The target is the bacterial trp operon repressor, a TrpR family transcriptional regulator: MHTNDDYQAELVRHLLAIDSPEAMDQALASLLTPAEYQEISKRLQIFKLLREGVPHRQIAETLGVGIATVSRGSRALTTLPSSWTDHL

The starting design is a 91-residue minibinder: MSSEERELLIIRLLRRLVVRFYRIARRLLERNPDASEFVDDVFLEYVRIFDYYARRFRSPRMRRRLQRLQDLYDDLYEELERIARRARRRQ

A model of the two together, with the target as the first chain:
């Protein structure tokens, strides 16, 4: 059985086996293009700034992203478990 | 009218507004990319309207349809941002 859910679960298990920041950085940099890696790192910054109450337009300007990207982040943040958002 | 029927009506109205917004904003930004700040403000108001309904829809089926419309709206807005950038470079 080979579905996208199976592929994603395998990816997660692989990442969970990594036990140092250097190895994690190398794994992410190998799996992602530089633009993709930058995009997911900026998604984390969007979450942090949204929790601080920074306006969407200012987030977009600060991070150099479109305001639609910030809007997607705001929507995604509302669906995340509180245990995850508390670590931001 | 049932809750689901009301929710479907709301989705249909929002879809019409999104399409109309895109058409008007596209023409405006192609001719005057400096209008992008005003267009951004309108986009963000519709985001607030979508968020309002996302919290209040009861039907899981209609929530998924609303989410798909929000995704379309964000995609269309990314296109508008590209259009504004191209128009600025021509100036």
């Amino acid at each position: 059985m080979h579905t996208n859910d199976d592929y994603q679960a395998e990816l997660v298990r692989h990442l969970l086996a990594i036990d140092s920041p250097e190895a994690m950085d190398q794994a992410l940099a190998s799996l992602l293009t530089p633009a993709e890696y930058q995009e997911i790192s900026k998604r984390l910054q969007i979450f942090k700034l949204l929790r601080e109450g920074v306006p969407h337009r200012q987030i977009a300007e600060t991070l150099g992203v479109g305001i639609a990207t910030v809007s997607r982040g705001s929507r995604a943040l509302t669906t995340l478990p509180s245990s995850w958002t508390d670590h931001l | 009218m049932s809750s689901e029927e009301r929710e479907l009506l709301i989705i249909r109205l929002l879809r019409r507004l999104v399409v109309r917004f895109y058409r008007i904003a596209r023409r405006l930004l192609e001719r005057n990319p400096d209008a992008s700040e005003f267009v951004d403000d309108v986009f963000l108001e519709y985001v607030r309207i979508f968020d309002y309904y996302a919290r209040r829809f009861r039907s899981p089926r209609m929530r998924r349809r609303l989410q798909r419309l929000q995704d379309l709206y964000d995609d269309l807005y990314e296109e508008l941002e590209r259009i504004a950038r191209r128009a600025r470079r021509r100036q």

The site is mostly helical. Target Ile67 and Ala68 form a small hydrophobic patch, with Ser71, His56 and the loop residue Gly66 nearby, while Arg57, Glu61, Arg72 and Arg75 supply the charges. The binder meets it with helices 2 and 3. All structures and effects on binding here are computational predictions, and none is measured. Each round modifies the best design so far, which I call the template.

Round 1 is E78I, on helix 3, where binder Glu78 forms a salt bridge with target Arg72. Against the template, the variant is predicted to bind more weakly. It has no reliable pose to inspect, but the likely cost is leaving the arginine with one acidic partner fewer.

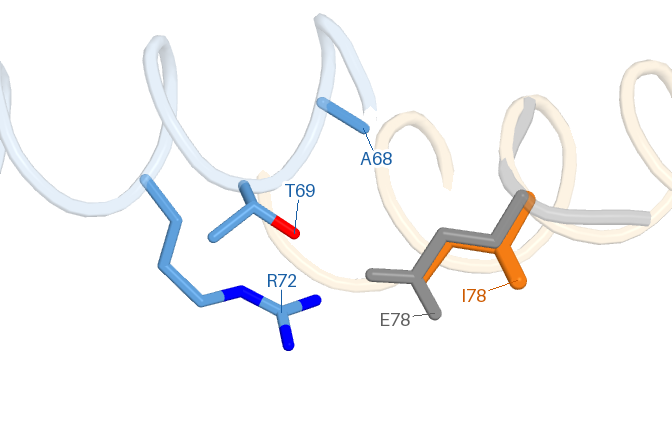
E78I beside target Ala68, Thr69 and Arg72, with the old side chain gray, the new one orange and target residues blue. Dashes in these pictures mark polar contacts in a single prediction; some don't hold up in repeat predictions, and the text doesn't count them.

Round 2, Y77E, replaces a helix 3 tyrosine resting on target Ile67 and Ala68. The change is predicted to be neutral, so Tyr77 stays. Glutamate reaches the same two residues, which suggests that its methylene groups can stand in for the ring.

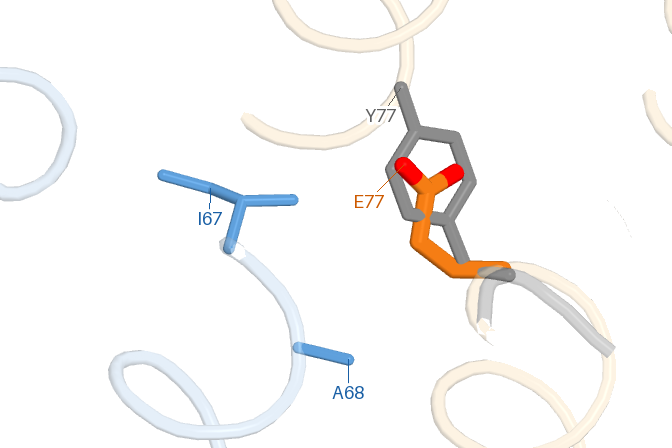
Y77E with target Ile67 and Ala68.

Round 3 tries Q70I, where the helix 3 glutamine lies against target Arg75. The computed result is a loss in affinity. The variant's placement is uncertain, though a branched hydrocarbon may suit this charged neighbor less well than a flexible amide does.

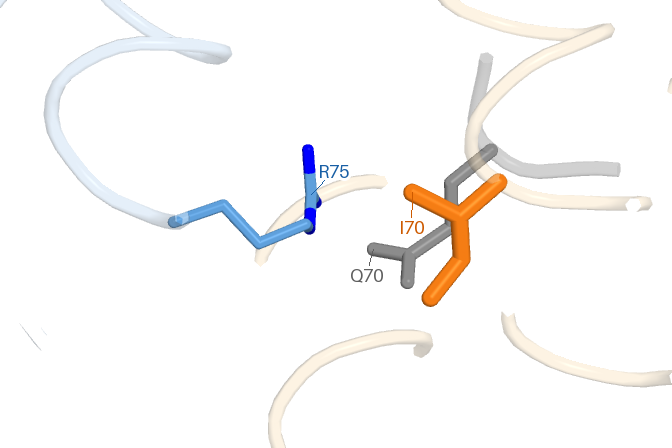
Q70I next to target Arg75.

Round 4 combines Q70W+D74W+E78D on helix 3. Gln70 touches target Arg75, Asp74 pairs with Arg75 and leans on Arg72, and Glu78 pairs with Arg72. Predicted binding is far weaker than the template's, and no dependable pose emerges. Two bulky indoles and a lost acid plausibly disrupt the arginine contacts, but this round cannot apportion the blame.

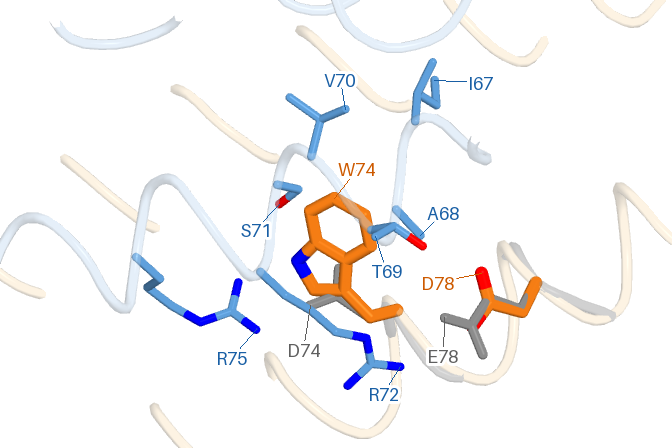
D74W and E78D laid onto the template's pose, with target Ile67 through Arg72 and Arg75.

Round 5 takes E78D alone, shortening the acid that pairs with target Arg72. This is predicted to benefit binding, and it becomes the template. Asp78 keeps the salt bridge, so the contacts don't explain the gain, though a shorter side chain may give up less freedom on binding. The result also points to one or both tryptophans as the trouble in round 4.

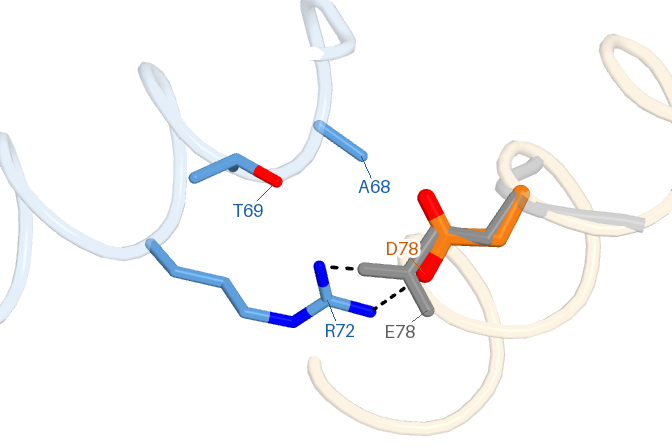
E78D near target Ala68, Thr69 and Arg72.

Round 6 moves to helix 2 with F43T, where the phenyl ring covers target Ile67, Ala68 and Ser71. Modelled affinity drops. Thr43 reaches only Ile67, and binder Glu81 loses its hydrogen bond to the Ile67 backbone. Binder Asp74 and Tyr77 pick up target Ala68 and Gly66 respectively, apparently too little to replace the ring.

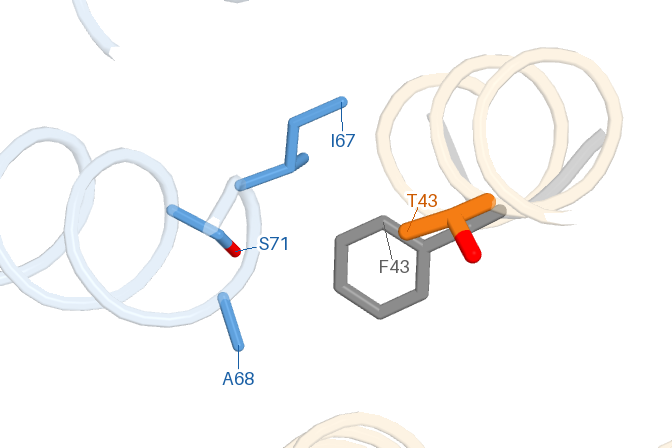
F43T with target Ile67, Ala68 and Ser71.

Round 7, F43Y, adds a hydroxyl to that same ring. The variant is predicted to bind tighter than the template and replaces it. Tyr43 still sits on target Ile67 and Ala68 and now hydrogen bonds to Ser71, probably the source of the gain. Meanwhile, target Ala68 trades its contact with binder Tyr77 for one with Asp74.

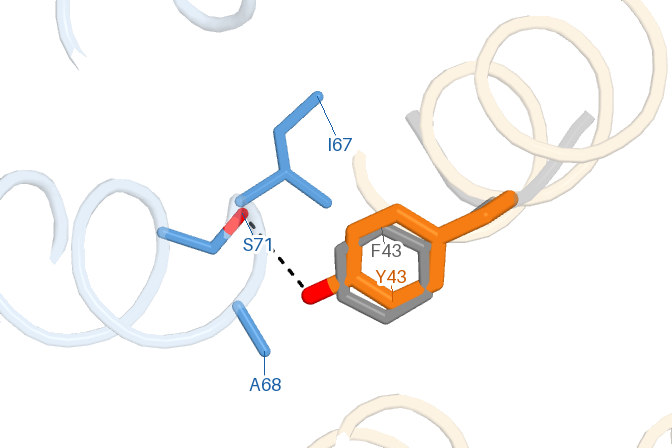
F43Y with target Ile67, Ala68 and Ser71.

Round 8 is Y43W, exchanging that hydrogen-bonded phenol for an indole. The change is predicted to be severely detrimental. No trustworthy pose results, but I suspect the larger ring fits poorly over target Ile67 and Ala68 and cannot reproduce the bond to Ser71.

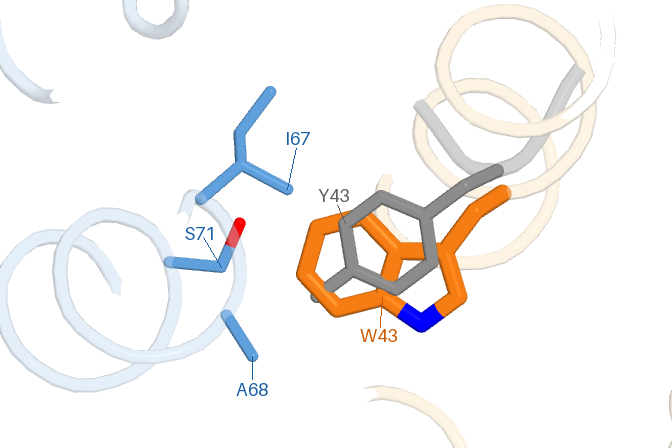
Y43W with target Ile67, Ala68 and Ser71.

Round 9, D41W, replaces a helix 2 aspartate paired with target Arg57. The calculation gives a loss in affinity. Trp41 finds no lasting contact with the target, so the salt bridge seems to be given up for nothing in return.

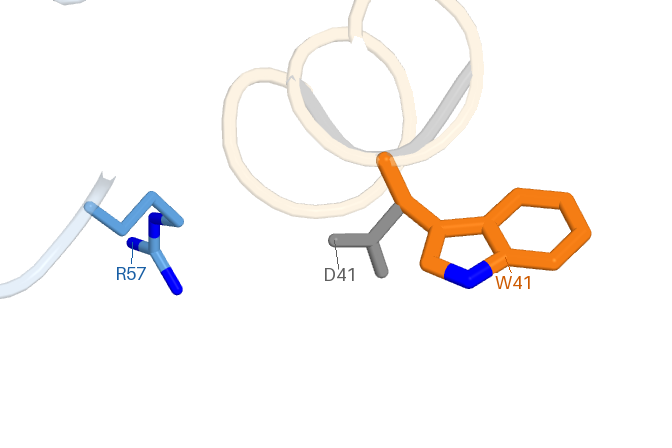
D41W beside target Arg57.

Round 10 is V47T, at a helix 2 valine that only grazes target Ser71 and Arg75. Variant and template are expected to bind about equally, and Val47 stays. The similarly sized threonine is just as peripheral, presumably too distant for its hydroxyl to help.

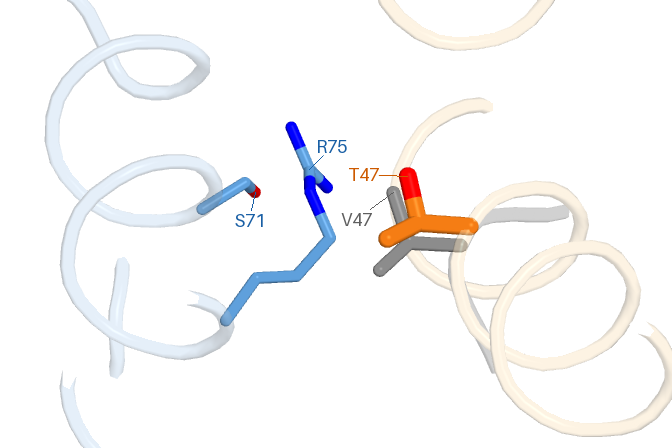
V47T with target Ser71 and Arg75.

Round 11 tries L44F, where the helix 2 leucine nestles against target His56 and Ile67. This is predicted to hurt binding. Phenylalanine touches the same pair, so the contacts leave the loss unexplained. A rigid, flat ring may simply fit less comfortably.

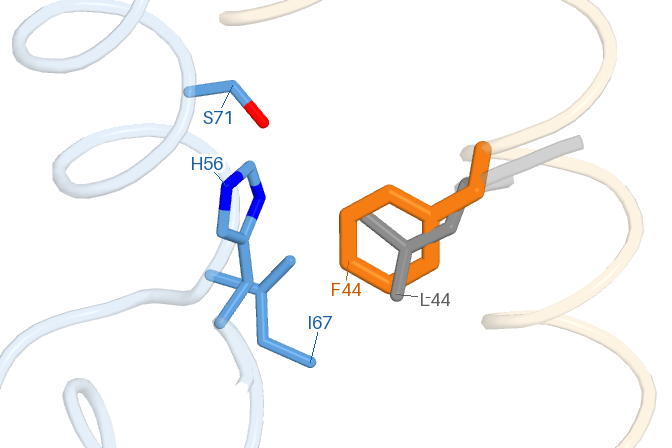
L44F among target His56, Ile67 and Ser71.

Round 12 combines L13E+D40Q+Y77M. Leu13, on helix 1, has no persistent target contact. Asp40, on helix 2, pairs with target Arg57 and touches Ile67, and Tyr77 also rests on Ile67. The computed result is a gain in affinity, and all three changes enter the template.

Glu13 stays off the interface, while Gln40 and Met77 both contact target Ile67. The salt bridge from position 40 is gone, and binder Glu37 now lies near the like-charged target Glu61. Flexible methionine may mold better to Ile67, but no change is isolated, so none can take the credit.

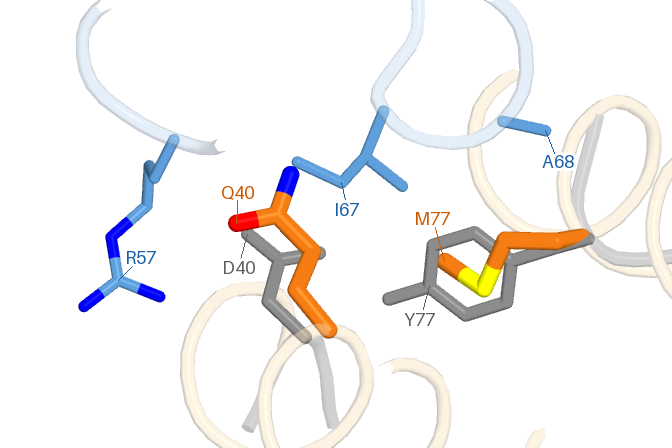
D40Q and Y77M with target Arg57, Ile67 and Ala68.

Round 13 is Y43I. In this template the tyrosine covers target Ile67, Ala68 and Ser71 and hydrogen bonds to the serine. The variant is predicted to bind far more weakly, and it cannot be placed with confidence. Isoleucine has neither the ring nor the hydroxyl, so hydrophobicity alone appears insufficient here.

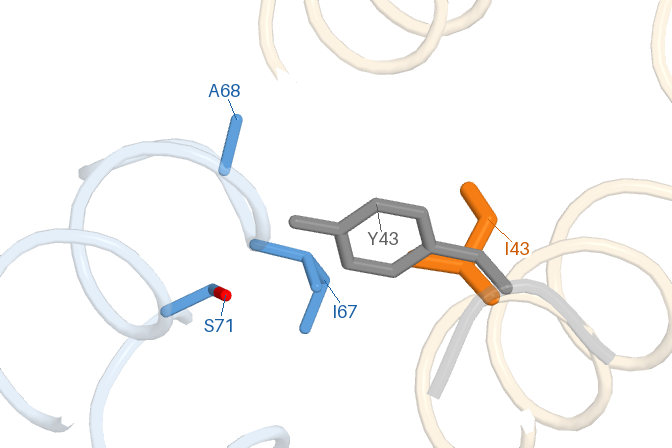
Y43I with target Ile67, Ala68 and Ser71.

Round 14, Q40E, puts a charge where the glutamine touches target Ile67. The predicted effect is neutral, and Gln40 is kept. Glu40 forms a salt bridge with target Arg57 but leaves Ile67, which looks like an even trade.

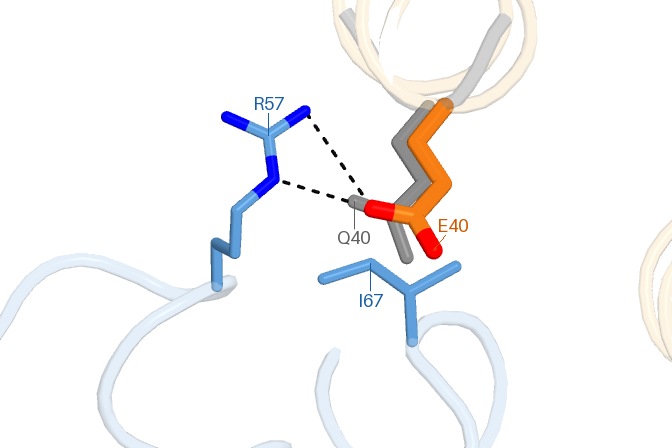
Q40E with target Arg57 and Ile67.

Round 15 tries E37V, at the helix 2 glutamate lying against target Arg57 and close to Glu61. Modelled affinity is essentially unchanged, so the template stands. Valine removes the like-charge pairing but only brushes Arg57. Those effects may cancel, or both may be small.

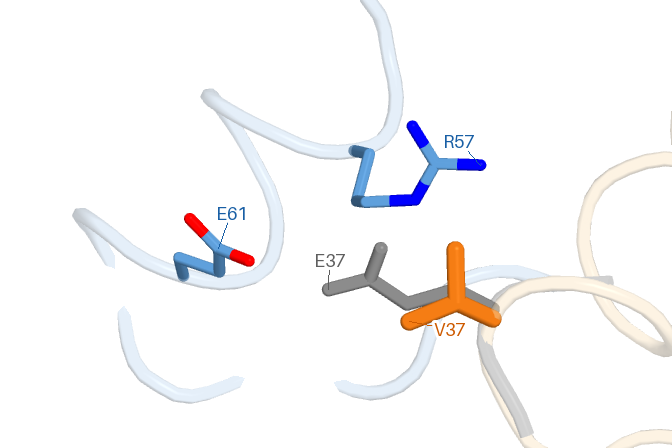
E37V with target Arg57 and Glu61.

Round 16 combines L14F+Q67D+D78E. Binder Leu14, on helix 1, makes no steady contact with the target, while on helix 3 Gln67 skims target Arg75 and Asp78 pairs with Arg72. Predicted binding is weaker than the template's.

Neither Phe14 nor Asp67 holds on to the target. Glu78 keeps the salt bridge and touches target Ala68, while binder Asp74 leaves Ala68 and gains a bridge to Arg72. Round 5 makes D78E the natural suspect, although the other changes may contribute. An extra salt bridge evidently does not guarantee a better design.

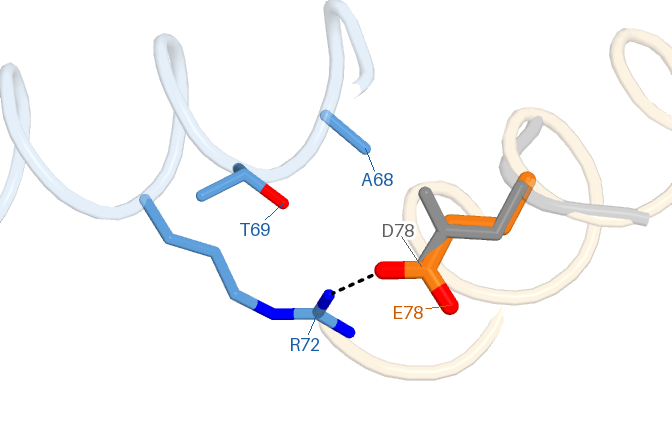
D78E near target Ala68, Thr69 and Arg72.

Round 17, D41P, puts proline in place of the helix 2 aspartate paired with target Arg57. The change is predicted to be neutral, and Asp41 stays. Pro41, Gln40 and Leu44 all now contact Arg57, and binder Glu37 forms a salt bridge with it and no longer sits close to target Glu61. This compensation may explain why proline is tolerated where tryptophan is not.

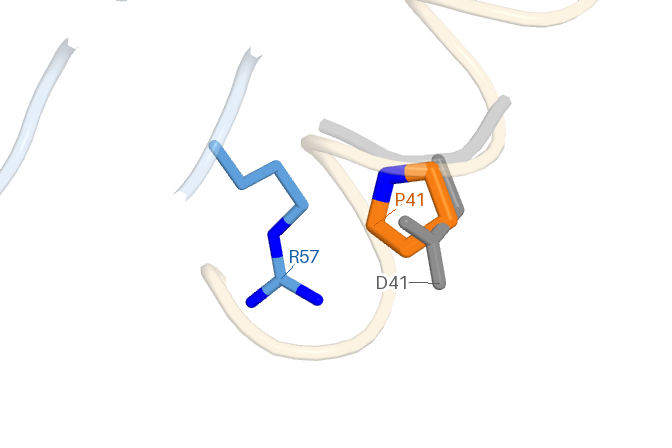
D41P beside target Arg57.

The best design overall is the round 12 template, carrying L13E+D40Q+F43Y+Y77M+E78D. Its interface is confidently modelled, and it is predicted to bind far better than the start: MSSEERELLIIRELRRLVVRFYRIARRLLERNPDASEFVQDVYLEYVRIFDYYARRFRSPRMRRRLQRLQDLYDDLMDELERIARRARRRQ

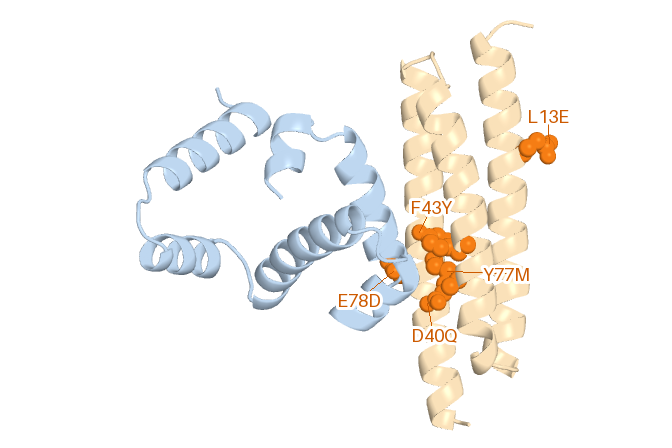
The final complex, with the target pale blue, the binder pale orange and side chains that differ from the start as orange spheres.

For this target, the predictions favor closely fitted packing around Ile67 and Ala68, flanked by partners for the arginines. On binder helix 2, position 43 does best with tyrosine, which covers the patch and hydrogen bonds to target Ser71. Phenylalanine comes next, and threonine, isoleucine and tryptophan all fare poorly. Position 44 prefers leucine to phenylalanine. Target Arg57 seems to want an acid nearby, supplied by Asp41, while positions 37, 40 and 47 tolerate the alternatives tried.

On helix 3, the favored design presents Asp74, Asp75 and Asp78 to target Arg72 and Arg75, with aspartate preferred over glutamate at 78. Gln70 lies against Arg75, Glu81 hydrogen bonds to the Ile67 backbone, and position 77, here methionine, accepts varied side chains that reach Ile67. The main thing the predictions warn against is putting bulky or branched hydrophobes in place of the polar residues facing the arginines at 41, 70 and 78, and possibly 74.